Scientist: The starting design is a 63-residue minibinder against a ferritin-like domain-containing protein.

Target: MANDAMRELYVAELRDLYNAETQLTKALPKMAKAASNSELRQAFEEHLRQTSEQVSRLEQIFEMLEEKPTGKKCLGMEGLVKEGAETMKEDYEGSIMDAALIGAAQRVEHYEIAGYGTVREFAELLGEDEHVPLLEQTLEEEKETDEKLTQLAEQINVQAQEEAEGEEEGEGAEETPRRRASGNRSRRAA

Starting design: MKDKFSRYIFLFRKSMRKARVEVFAMLMNATDEEDRKIYDKLLELLDEIDEILDKLEEEEEEQ

Structure prediction before any mutation:
């Protein structure tokens, strides 16, 4: 039947998402550790909890399908996670690292928005009425996370620029007063 | 095929996923640097266990 081919594609795309979510659960703690802004760290922690629930929703769908959730590696997410890891190796400090982490995280969210939008449409086409609300819930959670990251970026990017300007002014001021031989008030830029 | 083996791996992954969330919460709430190092190590070990589970599933599928 035509549904057999579309069902096979649907299951393959679900397996891709399952692997992508699994990779993300490992990356989020590392991103949170690299973040200095407390709201950004909390956002990564909250998203880890959401991602764990999103994996569980996929597992419910696989149980209904009587299919294994494993067997495919998501190459797209692997690339995004590797790009994030390369960013964390840079010597960006403070809010500059936070800005970079948000950019990496938003690429992940948009990848997932595309993926879940795709499988939700497949689920509707295939008449999988019990799958659709689960996929919709995850899709909406990813869209909300993306919006939250945008709001944080608006604040953090301005803060990063202000901190860079303040460090340049502080370095000049600290140089003038010398800060005493043992009492340097200069902070390392984070 | 061994559906029981696949069920064990499935349940183990679910437990590991819950553990990761809790260990990360402990890391975020830690006030002692030695505790943070321990929780970081636990997260690394969870990642390694996941890799072992991946290999076990790959071997089962190949058989």
């Amino acid at each position: 039947m035509a549904n057999d081919a579309m069902r096979e594609l649907y299951v393959a795309e679900l397996r891709d998402l399952y692997n992508a979510e699994t990779q993300l659960t490992k990356a989020l703690p590392k991103m949170a550790k690299a973040a200095s802004n407390s709201e950004l760290r909390q956002a990564f922690e909250e998203h880890l909890r959401q991602t764990s629930e999103q994996v569980s929703r996929l597992e419910q769908i696989f149980e209904m399908l009587e299919e294994k959730p494993t067997g495919k590696k998501c190459l797209g997410m692997e690339g995004l996670v590797k790009e994030g890891a390369e960013t964390m190796k840079e010597d960006y400090e403070g809010s500059i690292m936070d800005a970079a982490l948000i950019g990496a995280a938003q690429r992940v969210e948009h990848y997932e928005i595309a993926g879940y939008g795709t499988v939700r449409e497949f689920a509707e086409l295939l008449g999988e009425d019990e799958h659709v609300p689960l996929l919709e819930q995850t899709l909406e959670e990813e869209k909300e996370t993306d919006e939250k990251l945008t709001q944080l970026a608006e604040q953090i990017n301005v803060q990063a620029q202000e901190e860079a300007e303040g460090e340049e002014e502080g370095e000049g001021a600290e140089e003038t007063p010398r800060r005493r031989a043992s009492g340097n008030r200069s902070r390392r830029a984070a | 095929m061994k559906d029981k083996f696949s069920r064990y791996i499935f349940l183990f992954r679910k437990s590991m996923r819950k553990a990761r969330v809790e260990v990360f919460a402990m890391l975020m709430n830690a006030t002692d640097e030695e505790d943070r190092k321990i929780y970081d190590k636990l997260l690394e070990l969870l990642d390694e266990i996941d890799e072992i589970l991946d290999k076990l599933e790959e071997e089962e599928e190949e058989q």

How does it sit?

Colleague: Every structure and outcome here is computed rather than measured. Two binder helices lie against a mostly helical site. On the first, Arg17 reaches the target's Ser52, Val55, Ser56 and Glu59, while Val21, Phe24 and Met28 cover a patch including the target's Pro29, Ala32, Glu45 and Leu48. On the second, Asp40, Asp47 and Asp50 pair with the target's Lys33, Lys30 and Lys26, respectively.

Scientist: With D50S, does the binder become less sticky toward the target?

Colleague: No, it's predicted to be stickier. On the second helix, a salt bridge to the target's Lys26 becomes a hydrogen bond from serine. That trade doesn't obviously explain the gain, though it may ease crowding among the binder's acidic groups. This becomes the working design.

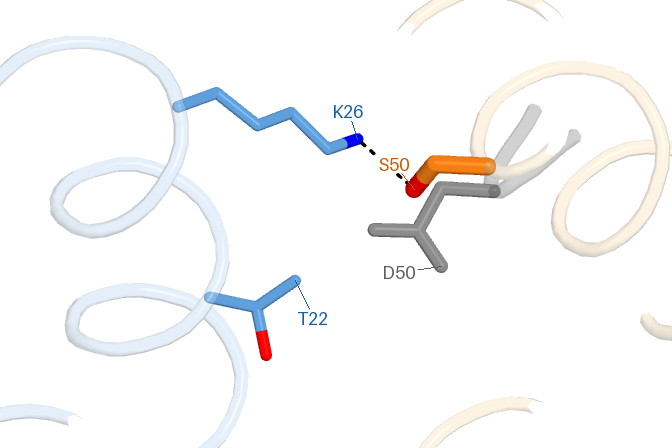
D50S near the target's Thr22 and Lys26, with the old side chain gray, the new one orange and target residues blue. Dashes in these pictures mark polar contacts in a single prediction; a bond that most other predictions lack is treated as absent in the text.

Scientist: Would you call K14R with K55E a stronger or weaker binder?

Colleague: Neither; the prediction is comparable. Lys14, on the first helix, only grazes the target's Glu59, whereas arginine forms salt bridges with Glu59 and Glu63. Binder position 55 has no lasting contact either way. The added pairing brings no evident benefit, so neither mutation stays.

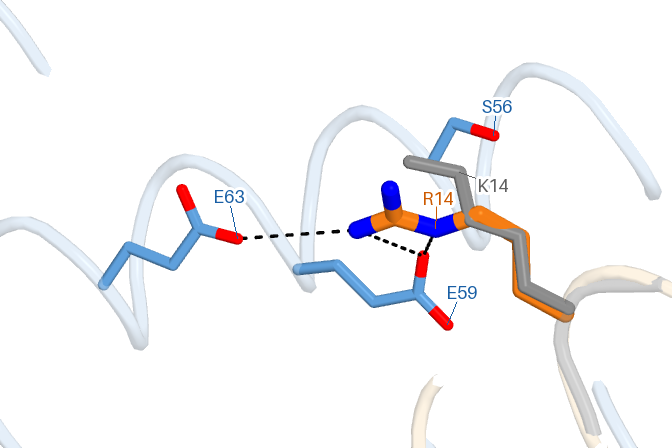
K14R beside the target's Ser56, Glu59 and Glu63.

Scientist: What's the verdict on M28V with L43F?

Colleague: Very unfavourable, with much weaker predicted binding. Met28 lies against the target's Arg41 and Glu45, but the shorter valine reaches only Glu45. On the second helix, phenylalanine presses on the target's Pro29, which Leu43 just brushes. Lost reach or added bulk could be responsible.

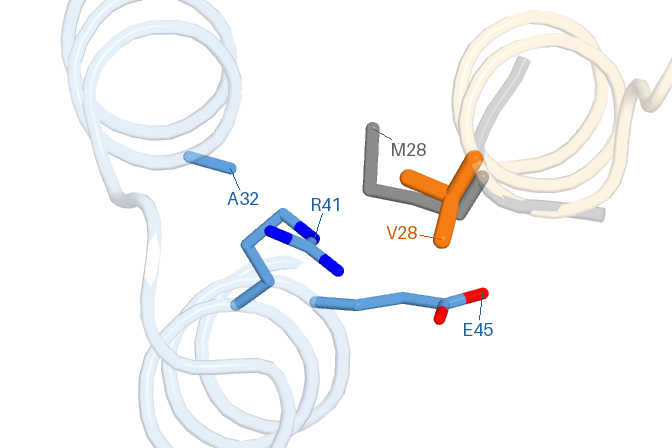
M28V with the target's Ala32, Arg41 and Glu45.

Scientist: Where does R20Q with A25S land relative to the working design?

Colleague: Below it, in the prediction. Arg20 spans the target's Thr25, Lys26 and Pro29; glutamine keeps only Thr25, hydrogen bonding to its backbone. Further along the first helix, serine, like Ala25, hardly meets the target. The binder's Asp47 also loses its bridge to the target's Lys30. I can't separate the mutations' effects.

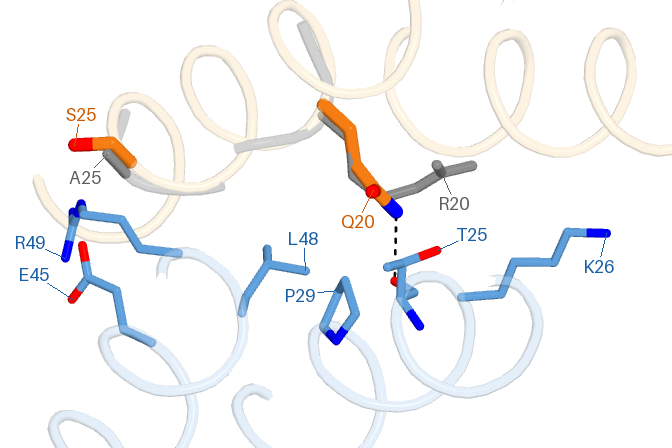
R20Q and A25S with the target's Thr25, Lys26, Pro29, Glu45, Leu48 and Arg49.

Scientist: Does R17E make it less sticky?

Colleague: Yes, far less, as modelled. Arg17 hydrogen bonds to the target's Ser56 and Ser52 backbone, rests on Val55 and pairs with Glu59. With glutamate, no reliable bound arrangement emerges. It would bring a negative charge toward Glu59 and remove the hydrogen bond donors.

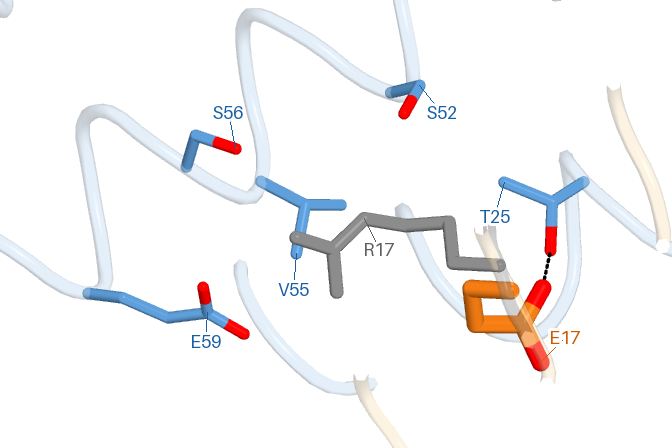
R17E among the target's Thr25, Ser52, Val55, Ser56 and Glu59.

Scientist: Is K2R with F10A stronger or weaker?

Colleague: Neither, by the prediction. Binder position 2, in a loop, stays clear of the target. Alanine gives up Phe10's packing on the target's Glu59 and Pro69, while the binder's Ser6 gains a hydrogen bond to the target's Lys68. The ring seems dispensable here, but the working design stays unchanged.

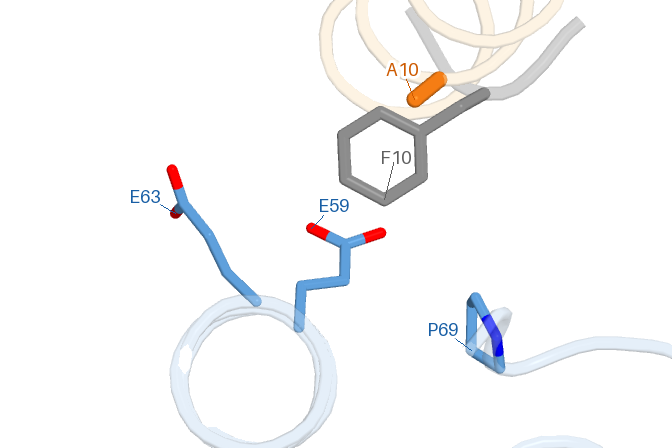
F10A near the target's Glu59, Glu63 and Pro69.

Scientist: Your verdict on R13K with R17Y?

Colleague: Strongly unfavourable: predicted binding drops sharply, and the binder's placement becomes uncertain. Arg13 only skims the target's Tyr18 and Thr70, so I suspect the loss of Arg17, whose salt bridge tyrosine cannot replace. This pair doesn't isolate it, though.

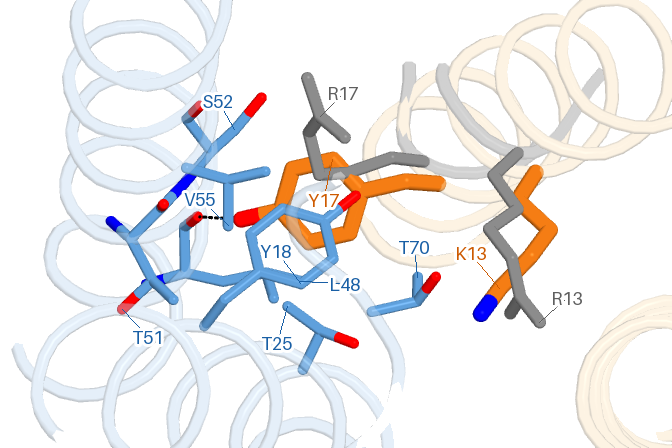
R17Y and R13K with the target's Tyr18, Thr25, Leu48, Thr51, Ser52, Val55 and Thr70.

Scientist: Where does M1W with R20V land?

Colleague: On par, as computed, so neither is kept. Tryptophan at the binder's free tip brushes the target's Glu66 and Lys68. Valine surrenders Arg20's packing and just grazes the target's Thr25. Unless tryptophan compensates, Arg20 matters less than its contacts suggest.

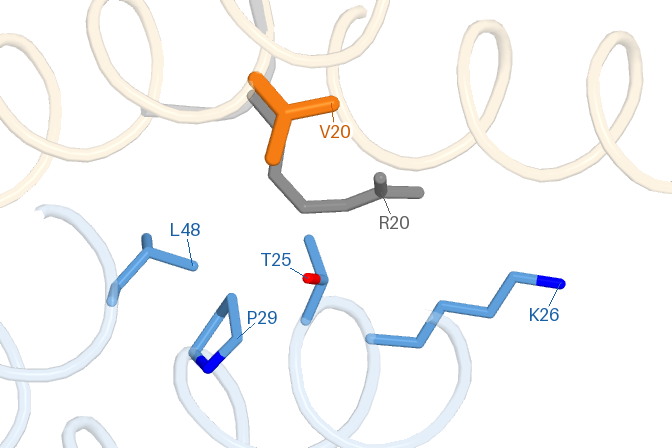
R20V near the target's Thr25, Lys26, Pro29 and Leu48.

Scientist: Is K14L less sticky?

Colleague: Yes, it's expected to be. Lysine's light contact with the target's Glu59 gives way to leucine grazing Ser56, and binder contacts with the target's Lys30 and Lys33 disappear. Since arginine is tolerated here, positive charge probably suits this acidic neighbourhood.

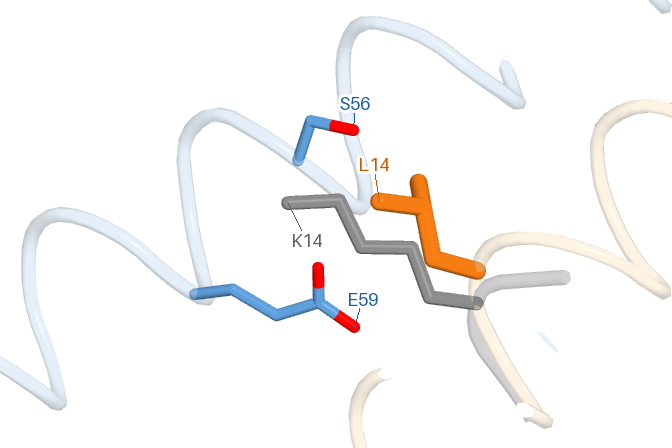
K14L beside the target's Ser56 and Glu59.

Scientist: Would R17Q be stronger or weaker?

Colleague: Much weaker in the prediction, with no dependable docking. Glutamine can donate hydrogen bonds, but it is shorter and cannot form a salt bridge with the target's Glu59. Alongside glutamate and tyrosine, it suggests this spot needs arginine's reach and charge.

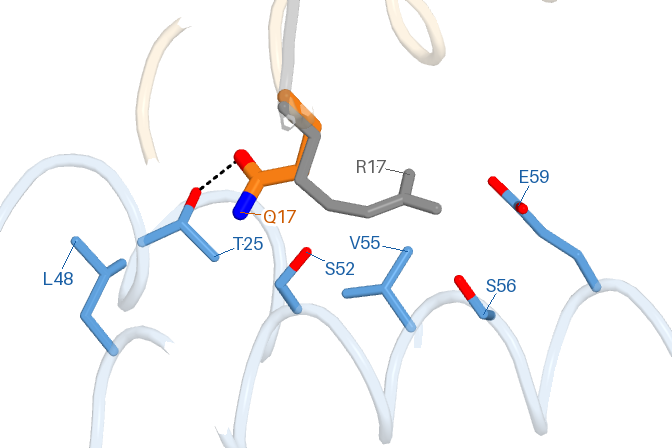
R17Q with the target's Thr25, Leu48, Ser52, Val55, Ser56 and Glu59.

Scientist: What's the verdict on D40P with D54A?

Colleague: Very unfavourable for predicted binding, and the complex has no trustworthy arrangement. Asp40 and Asp54 pair with the target's Lys33 and Lys26, respectively. Both charges go, and proline may also distort the second helix, so the cause is ambiguous.

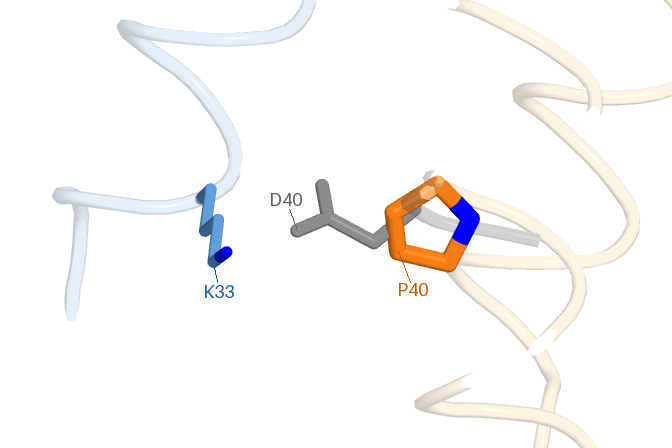
D40P beside the target's Lys33.

Scientist: Where does F24L with D54E land?

Colleague: Above the working design, as modelled, and it takes over. Leucine covers the same target residues as Phe24: Pro29, Ala32, Glu45 and Leu48. Glutamate preserves the bridge to the target's Lys26. The binder's Leu43 settles onto Pro29 and its Glu61 hydrogen bonds to Thr70, while Ser50's hydrogen bond and Asp47's bridge vanish. A smaller hydrophobe and longer acid may seat the helices better, but neither earns sole credit.

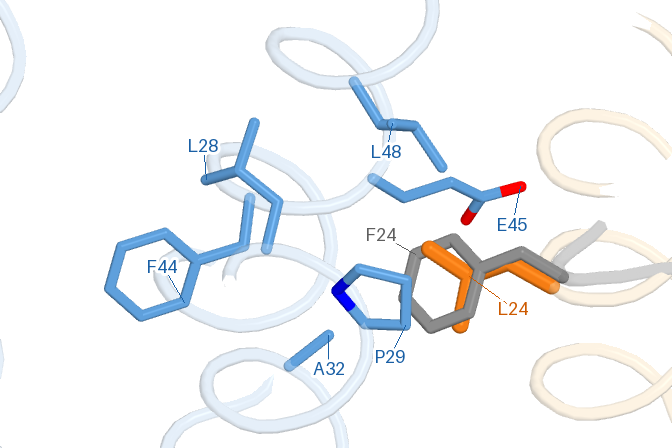
F24L among the target's Leu28, Pro29, Ala32, Phe44, Glu45 and Leu48.

Scientist: Does R13Q with V21I lose stickiness?

Colleague: Yes, it's predicted to. Glutamine drops Arg13's faint contacts, while isoleucine lies against the target's Leu48 and Arg49 just as Val21 does. Its extra carbon might fit poorly, but the contacts don't settle it.

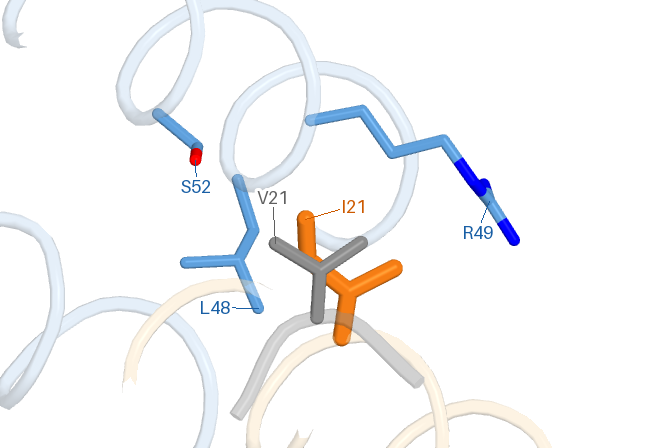
V21I with the target's Leu48, Arg49 and Ser52.

Scientist: Is M1S stronger or weaker?

Colleague: Neither; computed binding is comparable. Both side chains lack steady target contact at the binder's tip, and Met1 stays.

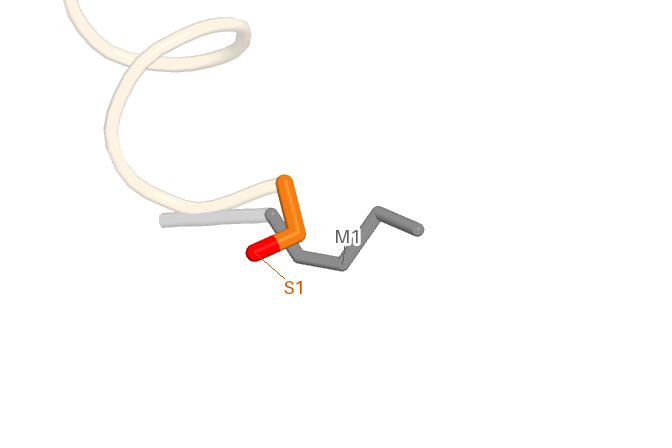
M1S, with no target residue close enough to draw.

Scientist: And the verdict on E54T?

Colleague: Very unfavourable, with far weaker predicted binding. Short, neutral threonine loses the bridge to the target's Lys26, and a new one between the binder's Glu61 and the target's Lys68 doesn't compensate. This lone mutation argues for an acid at binder position 54.

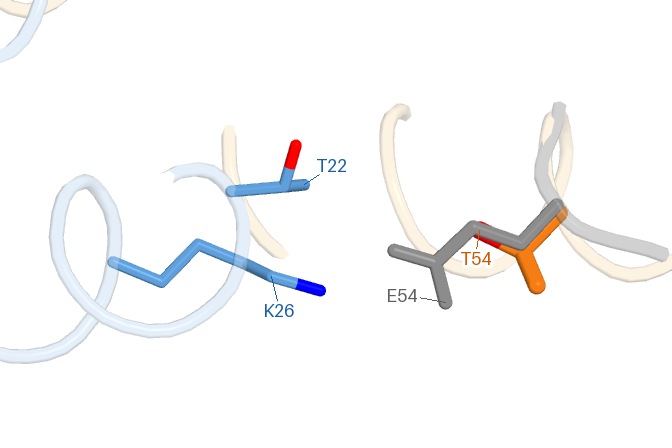
E54T near the target's Thr22 and Lys26.

Scientist: Where does A25V land?

Colleague: Far below, in the prediction, with no credible bound position. The binder's Ala25 sits just within reach of the target's Glu45 and Arg49. There may be little room for anything larger, which would also fit the earlier variant with serine there.

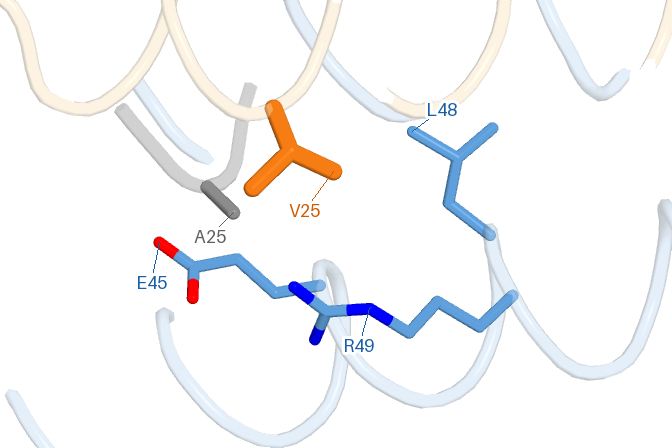
A25V beside the target's Glu45, Leu48 and Arg49.

Scientist: With S6E and R13L, is it less sticky?

Colleague: No, it's predicted to be stickier, and both mutations are kept. Early in the first helix, glutamate turns Ser6's glancing contact with the target's Lys68 into a salt bridge. Leucine loses Arg13's slight contacts but favours helix formation. The bridge is a plausible cause, though neither mutation is tested alone.

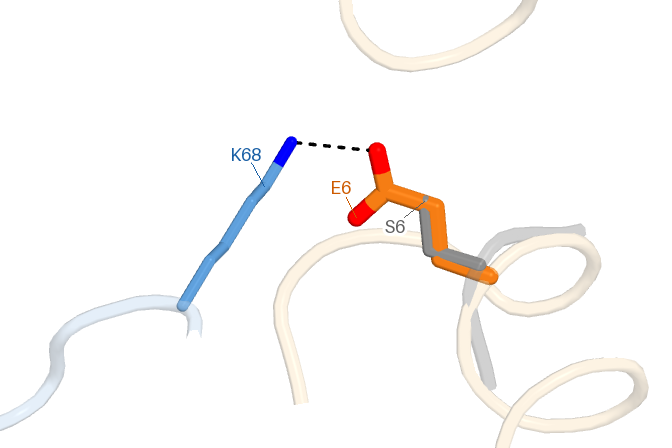
S6E beside the target's Lys68.

Scientist: Which design is best overall?

Colleague: That one, carrying S6E, R13L, F24L, D50S and D54E. It is predicted to bind far better than the start, with a confidently modelled interface.

Final design: MKDKFERYIFLFLKSMRKARVEVLAMLMNATDEEDRKIYDKLLELLDEISEILEKLEEEEEEQ

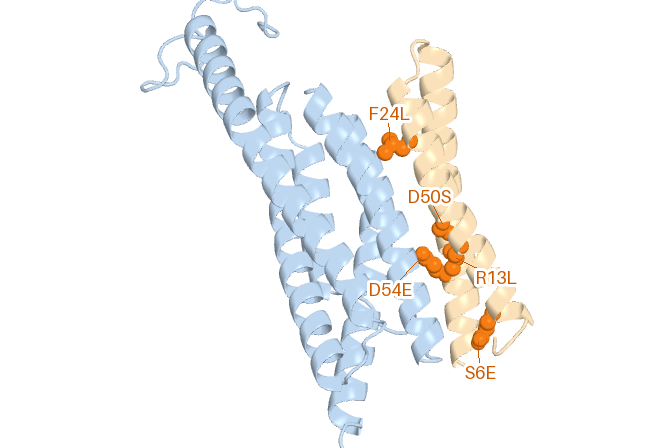
The final complex, with the target pale blue, the binder pale orange and side chains that differ from the start as orange spheres.

Scientist: So what does this target want from a binder?

Colleague: The predictions favour arginine at binder position 17, facing the target's Ser52, Val55, Ser56 and Glu59, with a positive neighbour at 14. They favour an acid at 54 for the target's Lys26, and neutral serine over aspartate at 50. Acids at 6 and 40 complement the target's Lys68 and Lys33, though that evidence comes from paired mutations.

The binder's Val21, Leu24, Met28 and Leu43 supply hydrophobic packing around the target's Pro29, Ala32, Glu45 and Leu48, and its Ala25 appears best left small. Binder positions 1, 2 and 10 look more forgiving.

The predictions argue against replacing Arg17, removing the charge at 14 or 54, or enlarging Ala25. Less certainly, they discourage proline at 40, shortening Met28, and extra bulk at 21 or 43.